Mutating a nanobody against an Enterobacter hormaechei DUF1835 protein

The target was a DUF1835 domain-containing protein from Enterobacter hormaechei. Its binding site spanned helices, strands and loops, mixing acidic side chains with nonpolar patches.

Target sequence: MKKIRHVCQAGTAAERVHALTGGDVLAIADDASVGPLHDIDLPVPRLRAAFWEAVFNGDPDMAGMDWHRELGQIRYQLSILLREGDEIVIWAGHHPTEQLLRRRIHGWLQDISTPVYEVQCSTG

Starting nanobody (VHH): EVQLQASGGGLVQAGGSLRLSCAASRSSFFPYYMGWYRQAPGKQRELVASIYQFGSTKYPDSVKGRFAISRDNAENTVYLQMNSLKPEDTAVYYCNTVDSPYDKFWGQGTQVTVSS

Predicted structure:
């Protein structure tokens, strides 16, 4: 039985994909349209983590968040999807955040034999 | 915007257990943070459990080992399992979320009363 795994940008995009597929979606929250991108795909994204630490400086809810670990977990979560699924579907609409995520995922998967497909979405 | 509804409170004897639920209405995903806070009359609101996007959790010492936070993405729900309850755990319990860098949401509270 073929297992299909879904990945998209977090937020309303993820709600839409969940409604259409009826299943879990890996929703990635790191909004690549803001802040430094130099190290966004590294296992230890120091510049990216420092950016988000500054954004949430003094925030009582987010003060305990380990940005290095949480950002580094994105690639790990994708690797779990690859082990669990026979195919990966990337859902992306026209917004820059979604298109940047799409390109990040293709870069991470360029050496993997698992079939990868795209669904291009309207934003409405 | 996300609407949060906390439920599962009630009256319980010391040593007992309760399981609180917090259901999200519009977002099925909690990309950064989900947390439980409590506030007793005349006291400041305090954190009792947090869970981050990829499952790491944190607890203050006052509840560590007794309370456990978990999430069910399919049901858009986060839970707080409270065991070995004490009278000092009596409070209104609230859930909150951070689902983007700039968006925070709070739910209505649920009363937990622990009798001695």
């Amino acid at each position: 039985m073929k297992k299909i795994r879904h990945v998209c940008q977090a937020g309303t995009a993820a709600e839409r994909v969940h409604a259409l597929t009826g299943g879990d979606v890996l929703a990635i929250a790191d909004d690549a349209s803001v802040g430094p991108l130099h190290d966004i795909d590294l296992p230890v994204p120091r510049l990216r983590a420092a950016f988000w630490e500054a954004v949430f400086n003094g925030d009582p809810d987010m003060a305990g968040m380990d940005w290095h670990r949480e950002l580094g977990q994105i690639r790990y979560q994708l690797s779990i999807l690859l082990r669990e699924g026979d195919e990966i579907v990337i859902w992306a609409g026209h917004h820059p955040t979604e298109q940047l995520l799409r390109r990040r995922i293709h870069g991470w998967l360029q050496d993997i034999s698992t079939p990868v497909y795209e669904v291009q979405c309207s934003t409405g | 915007e996300v609407q949060l509804q906390a439920s599962g409170g009630g009256l319980v004897q010391a040593g007992g257990s309760l399981r609180l639920s917090c259901a999200a209405s519009r977002s099925s995903f909690f990309p950064y943070y989900m947390g439980w806070y409590r506030q007793a009359p005349g006291k400041q609101r305090e954190l009792v459990a947090s869970i981050y996007q990829f499952g790491s959790t944190k607890y203050p010492d006052s509840v560590k080992g007794r309370f456990a936070i978990s999430r069910d993405n399919a049901e858009n729900t986060v839970y707080l399992q409270m065991n070995s309850l004490k009278p000092e755990d009596t409070a209104v319990y609230y859930c909150n979320t951070v689902d983007s860098p700039y968006d925070k949401f709070w739910g209505q509270g649920t009363q937990v009363t622990v009798s001695s």

All structures and binding effects here were computed rather than measured. Numbering runs sequentially along each chain, and residues belong to the binder unless assigned to the target. Each step mutated the best design so far, called the template.

In step 1, the binder carrying Ser27Phe/Tyr33Phe/Asn96Pro was predicted to bind more weakly than the starting template. Ser27 had made a backbone hydrogen bond to target Glu15, Tyr33 had rested on target Asp61 and Met62, and Asn96 had hydrogen bonded to that aspartate. The variant could not be placed reliably. Proline cannot donate a hydrogen bond, a plausible cost, but its effect was not isolated.

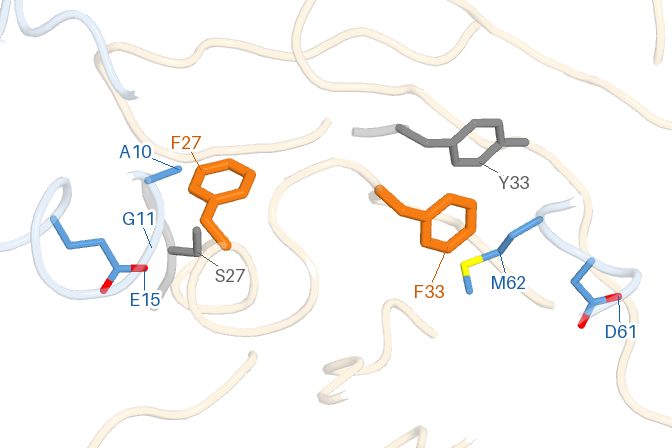
Tyr33Phe and Ser27Phe near target Glu15, Asp61 and Met62, with old side chains gray, new ones orange and target residues blue. The close-ups each come from a single predicted structure, whose polar contacts are dashed; a bond that most other predictions lack is treated as absent in the text.

For step 2, Arg26Ser/Pro31Tyr/Asn96Arg, the predicted outcome was a loss of affinity. In CDR1, Arg26 had only grazed target Glu15 and Pro31 had no lasting contact. That made Asn96 in CDR3 a natural suspect, since arginine may be too long to replace its bond to target Asp61, but no dependable structure emerged to check this.

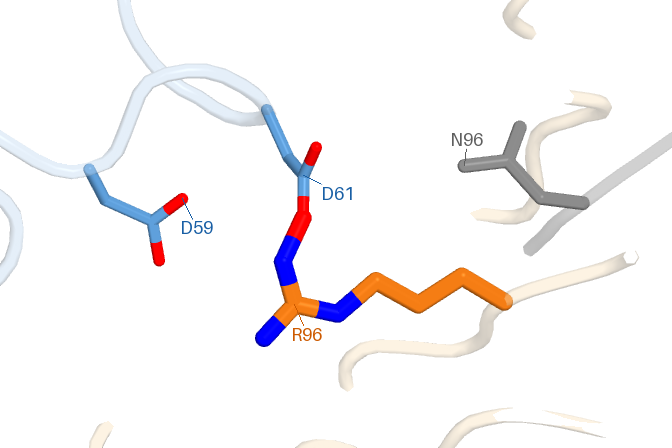
Asn96Arg beside target Asp59 and Asp61.

In step 3, Tyr33Met/Tyr52His hindered predicted binding. Tyr33 had covered target Asp61 and Met62, while Tyr52 in CDR2 had lain against target Gly64, Met65 and Glu70. The new contacts were uncertain, though giving up both broad rings may have left this stretch poorly covered.

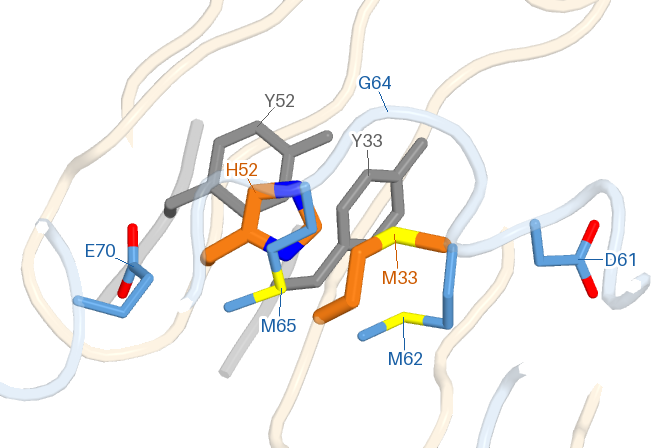
Tyr52His and Tyr33Met with target Asp61, Met62, Gly64, Met65 and Glu70.

With Lys104Thr in place in step 4, the target was predicted to be engaged worse than by the template. Lys104 in CDR3 had formed salt bridges with target Asp59 and Asp61. The variant's position was unresolved, but short, neutral threonine presumably could not replace a positive charge reaching into that acidic loop.

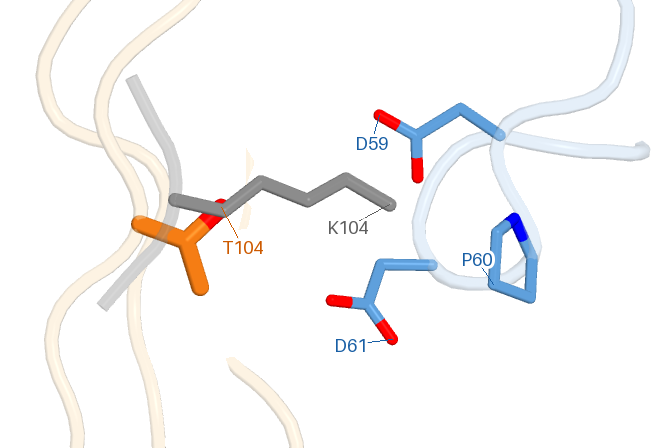
Lys104Thr beside target Asp59, Pro60 and Asp61.

Carrying Ser27Asp/Ser28Asp/Val98Leu in step 5, the binder formed a weaker computed interaction than the template. Ser27 had bonded through its backbone to target Glu15, Ser28 had brushed the same residue, and Val98 had sat against target Met62. Charge repulsion near the glutamate and crowding at the methionine were both possible, with no trustworthy structure to distinguish them.

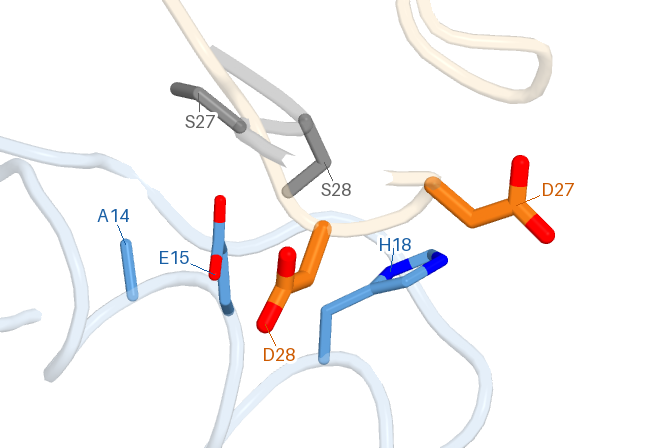
Ser28Asp and Ser27Asp laid onto the earlier pose, near target Ala14, Glu15 and His18.

Step 6, Phe29Ile/Gln53Lys/Lys58His, gave a predicted drop in affinity. Phe29 had leaned on target His18, Gln53 had hydrogen bonded to the backbone of target Ala27, and Lys58 had touched target Gly64. With separate patches altered together and no clear placement afterward, the cause remained open.

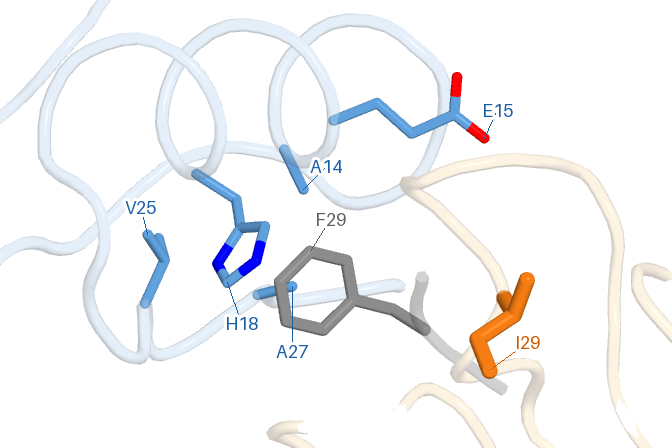
Phe29Ile laid onto the earlier pose, with target Ala14, His18, Val25 and Ala27.

In step 7, Phe54Ile/Ser56Asp was computed to impair binding. Phe54 in CDR2 had spread across target Glu70, Gln73, Ile74 and Gln77, and both its backbone and Ser56 had hydrogen bonded to that glutamate. No convincing complex resulted. Isoleucine may have covered the helix less well, or aspartate may have repelled the glutamate. The starting design remained the template.

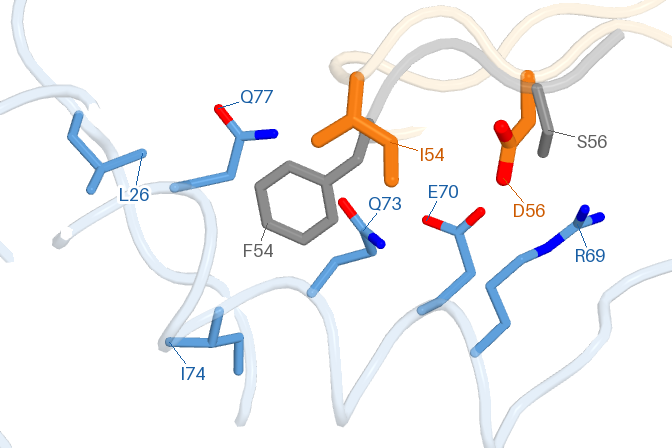
Phe54Ile and Ser56Asp laid onto the earlier pose, near target Glu70, Gln73, Ile74 and Gln77.

With Ser100Tyr in step 8, the modelled binder engaged the target better than the template did. Ser100 in CDR3 had no consistent partner, whereas tyrosine hydrogen bonded to target Gln9 and lay against target Ala10, Gly11 and Ala29. Such small residues probably left room for a flat ring with a polar tip. Elsewhere, Ser28 and Phe30 replaced Phe29 against target His18, Val98 reached target Asp61, and Phe54 left target Ile74. This variant became the template.

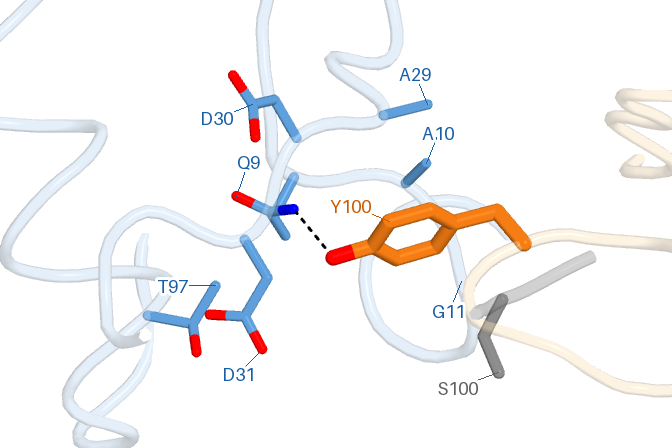
Ser100Tyr with target Gln9, Ala10, Gly11 and Ala29.

In step 9, the binder carrying Tyr52Arg had a far weaker predicted interaction than the template. Tyr52 had hydrogen bonded to the backbone of target Asp61 while covering target Gly64 and Met65. The arginine's contacts could not be established, but the result suggested that a fitted ring mattered more here than a charge complementary to the nearby acids.

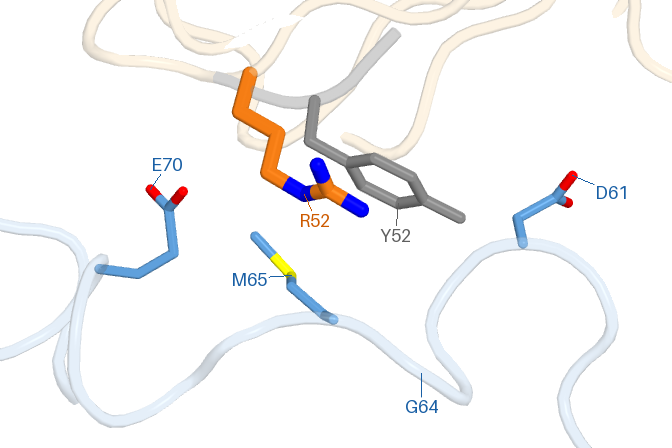
Tyr52Arg near target Asp61, Gly64, Met65 and Glu70.

For step 10, Phe30Asn/Gln53Arg/Asp99Glu, the prediction was a gain of affinity. Gln53 had by now only skimmed target Glu70, whereas arginine lay against it and formed a salt bridge. Asn30 gave up the phenylalanine's contacts with target Ala14, His18 and Ala27, and position 99 had no stable partner before or after. Among other shifts, Tyr52 gained a hydrogen bond to the backbone of target Gly64 as Lys58 left that residue. The salt bridge was an appealing explanation, though not tested alone. All three mutations entered the template.

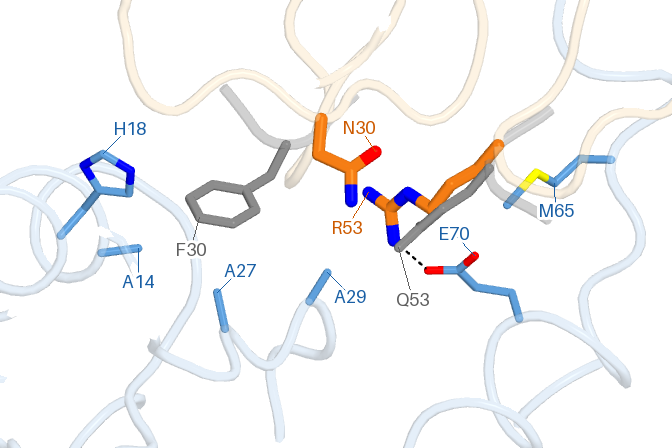
Phe30Asn and Gln53Arg with target Ala14, His18, Ala27 and Glu70.

In step 11, Arg53Gln/Tyr100Ser greatly hindered predicted binding. These reversions removed the salt bridge to target Glu70 and the tyrosine's hold around target Gln9. The binder shifted, leaving Gln53 in faint contact with target Ala29 and Glu70, and Ser100 just reaching target Phe56. Either reversion could have contributed.

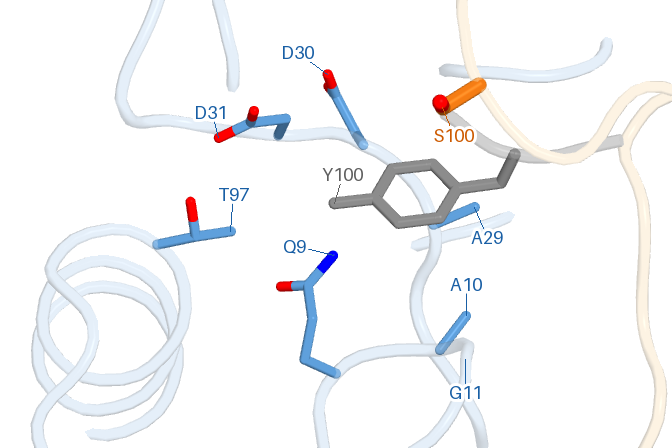
Tyr100Ser near target Gln9, Ala10, Ala29, Asp30 and Asp31.

With Tyr100Met alone in step 12, predicted engagement was far worse than the template's. Tyrosine had bonded to target Gln9 and contacted target Ala10, Ala29, Asp30 and Asp31, of which methionine kept only Asp31. Nearby Tyr102 also lost its hydrogen bond to target Asp59. A flexible nonpolar chain apparently could not stand in for the ring and hydroxyl.

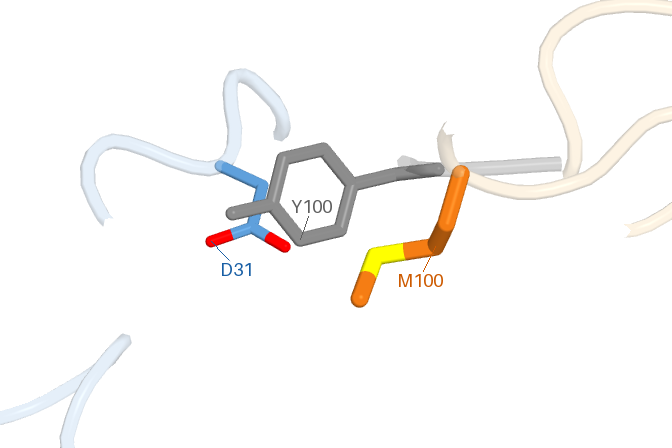
Tyr100Met beside target Asp31, with the old binder laid onto the new pose.

Carrying Asn30Ser/Tyr33Arg/Tyr100Phe in step 13, the binder was expected to bind far more weakly than the template. Position 30 stayed unengaged. Tyr33 had hydrogen bonded to target Asp61, and arginine instead formed a salt bridge with it and bonded to its backbone. Phe100 kept much of the ring's packing and added target Trp52, but lost target Gln9 and Ala10, while Tyr102 again released target Asp59. The missing hydroxyl at position 100 may have mattered, although the other mutations could share the blame.

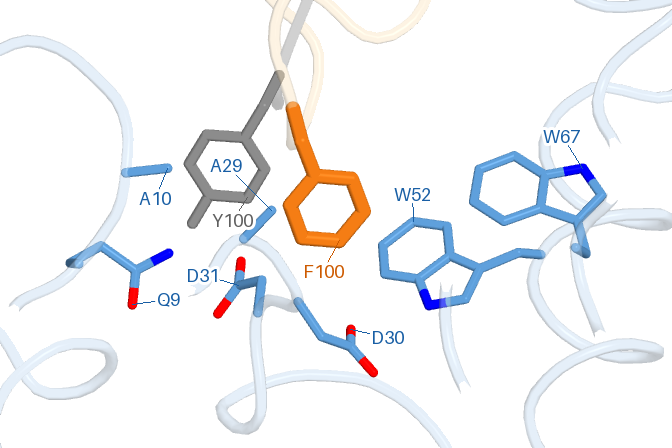
Tyr100Phe with target Gln9, Ala29, Asp30, Asp31 and Trp52.

Step 14, Arg26Phe/Val98Trp/Tyr100Met, brought a large predicted loss of affinity. In the template, Arg26 formed a salt bridge with target Glu15, Val98 touched target Met62, and Tyr100 bonded to target Gln9. No reliable arrangement was found for the variant. Tyr100Met had already been costly alone, so little could be concluded about its companions.

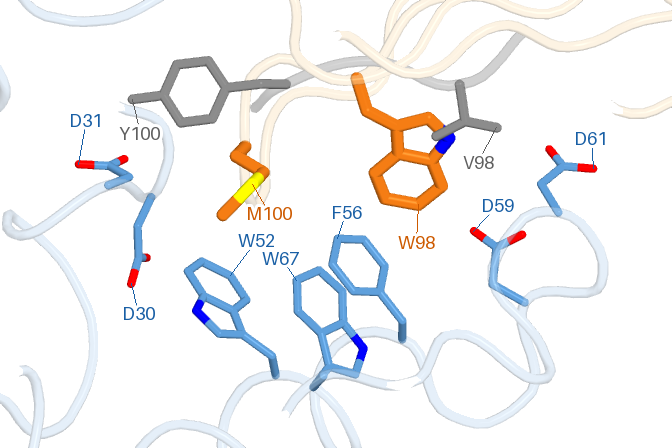
Tyr100Met and Val98Trp near target Asp31, Trp52, Phe56, Asp61 and Trp67.

In step 15, Val98Leu by itself severely hindered modelled binding. Valine had nestled against target Met62, and the leucine variant had no well-defined placement. Since both side chains are nonpolar, the likely problem was shape: leucine is longer and branches farther from the backbone. The template stayed as it had been since step 10.

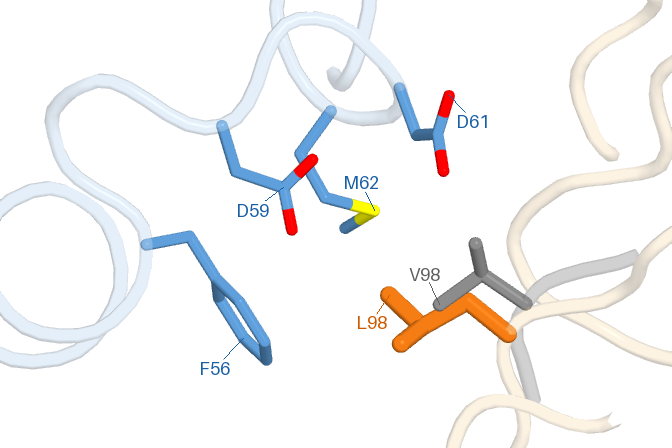
Val98Leu beside target Phe56, Asp59, Asp61 and Met62.

With Phe29Leu/Pro31Ser in step 16, the target was predicted to be engaged better than by the template. Phe29 had no longer held a steady contact, but leucine settled against target Ala14, His18, Val25 and Ala27. Position 31 stayed off the target, while Asn30 gained hydrogen bonds to target Glu15 and the backbone of target Gly11. Some packing was lost elsewhere, including Tyr32 on target Glu70. Leucine may have fitted the patch better, or removing proline may have let CDR1 rearrange. Both mutations were kept.

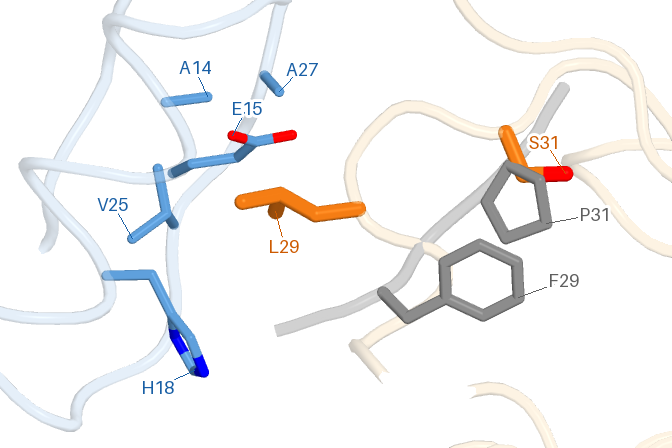
Phe29Leu and Pro31Ser near target Ala14, His18, Val25 and Ala27, with the old binder laid onto the new pose.

The best design overall carried Phe29Leu/Phe30Asn/Pro31Ser/Gln53Arg/Asp99Glu/Ser100Tyr. It was predicted to bind far better than the start, with moderate confidence in the modelled interface.

Final sequence: EVQLQASGGGLVQAGGSLRLSCAASRSSLNSYYMGWYRQAPGKQRELVASIYRFGSTKYPDSVKGRFAISRDNAENTVYLQMNSLKPEDTAVYYCNTVEYPYDKFWGQGTQVTVSS

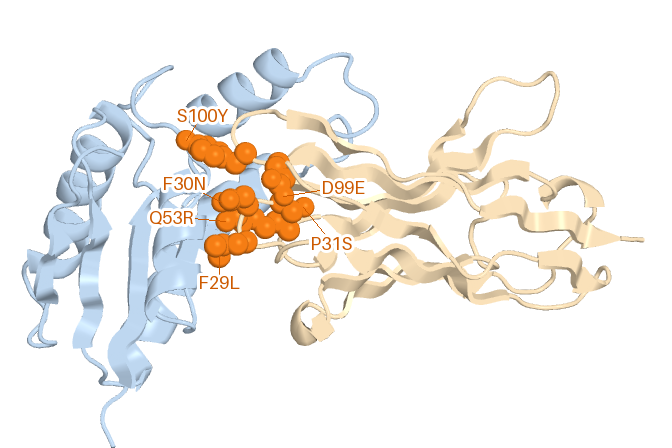
The whole final complex, with the target pale blue, the binder pale orange and side chains differing from the start as orange spheres.

Taken together, the predictions favored tyrosine at position 100, with its ring over small target residues and a hydrogen bond to target Gln9. Single mutations also supported Tyr52 against target Gly64 and Met65, compact Val98 against target Met62, and positively charged Lys104 beside target Asp59 and Asp61.

With less certainty, because these positions changed only in groups, they favored leucine at 29 on the patch around target His18, a hydrogen bonding asparagine at 30, arginine at 53 opposite target Glu70, and phenylalanine at 54 along the same helix. Tyr33 and Asn96, together with the unmutated framework Tyr37, supplied hydrogen bonds to target Asp61. Glu99 showed no benefit of its own and ended near the like charge of target Glu15.

The predictions argued against enlarging Val98, removing the charge at 104 or replacing the tyrosines at 52 and 100, and more tentatively against aspartates at 27, 28 and 56. Despite the acidic site, added positive charge was no general remedy: arginine appeared in a favored design where it reached a carboxylate from a lightly engaged position, and in disfavored ones where it displaced Tyr33, Tyr52 or Asn96.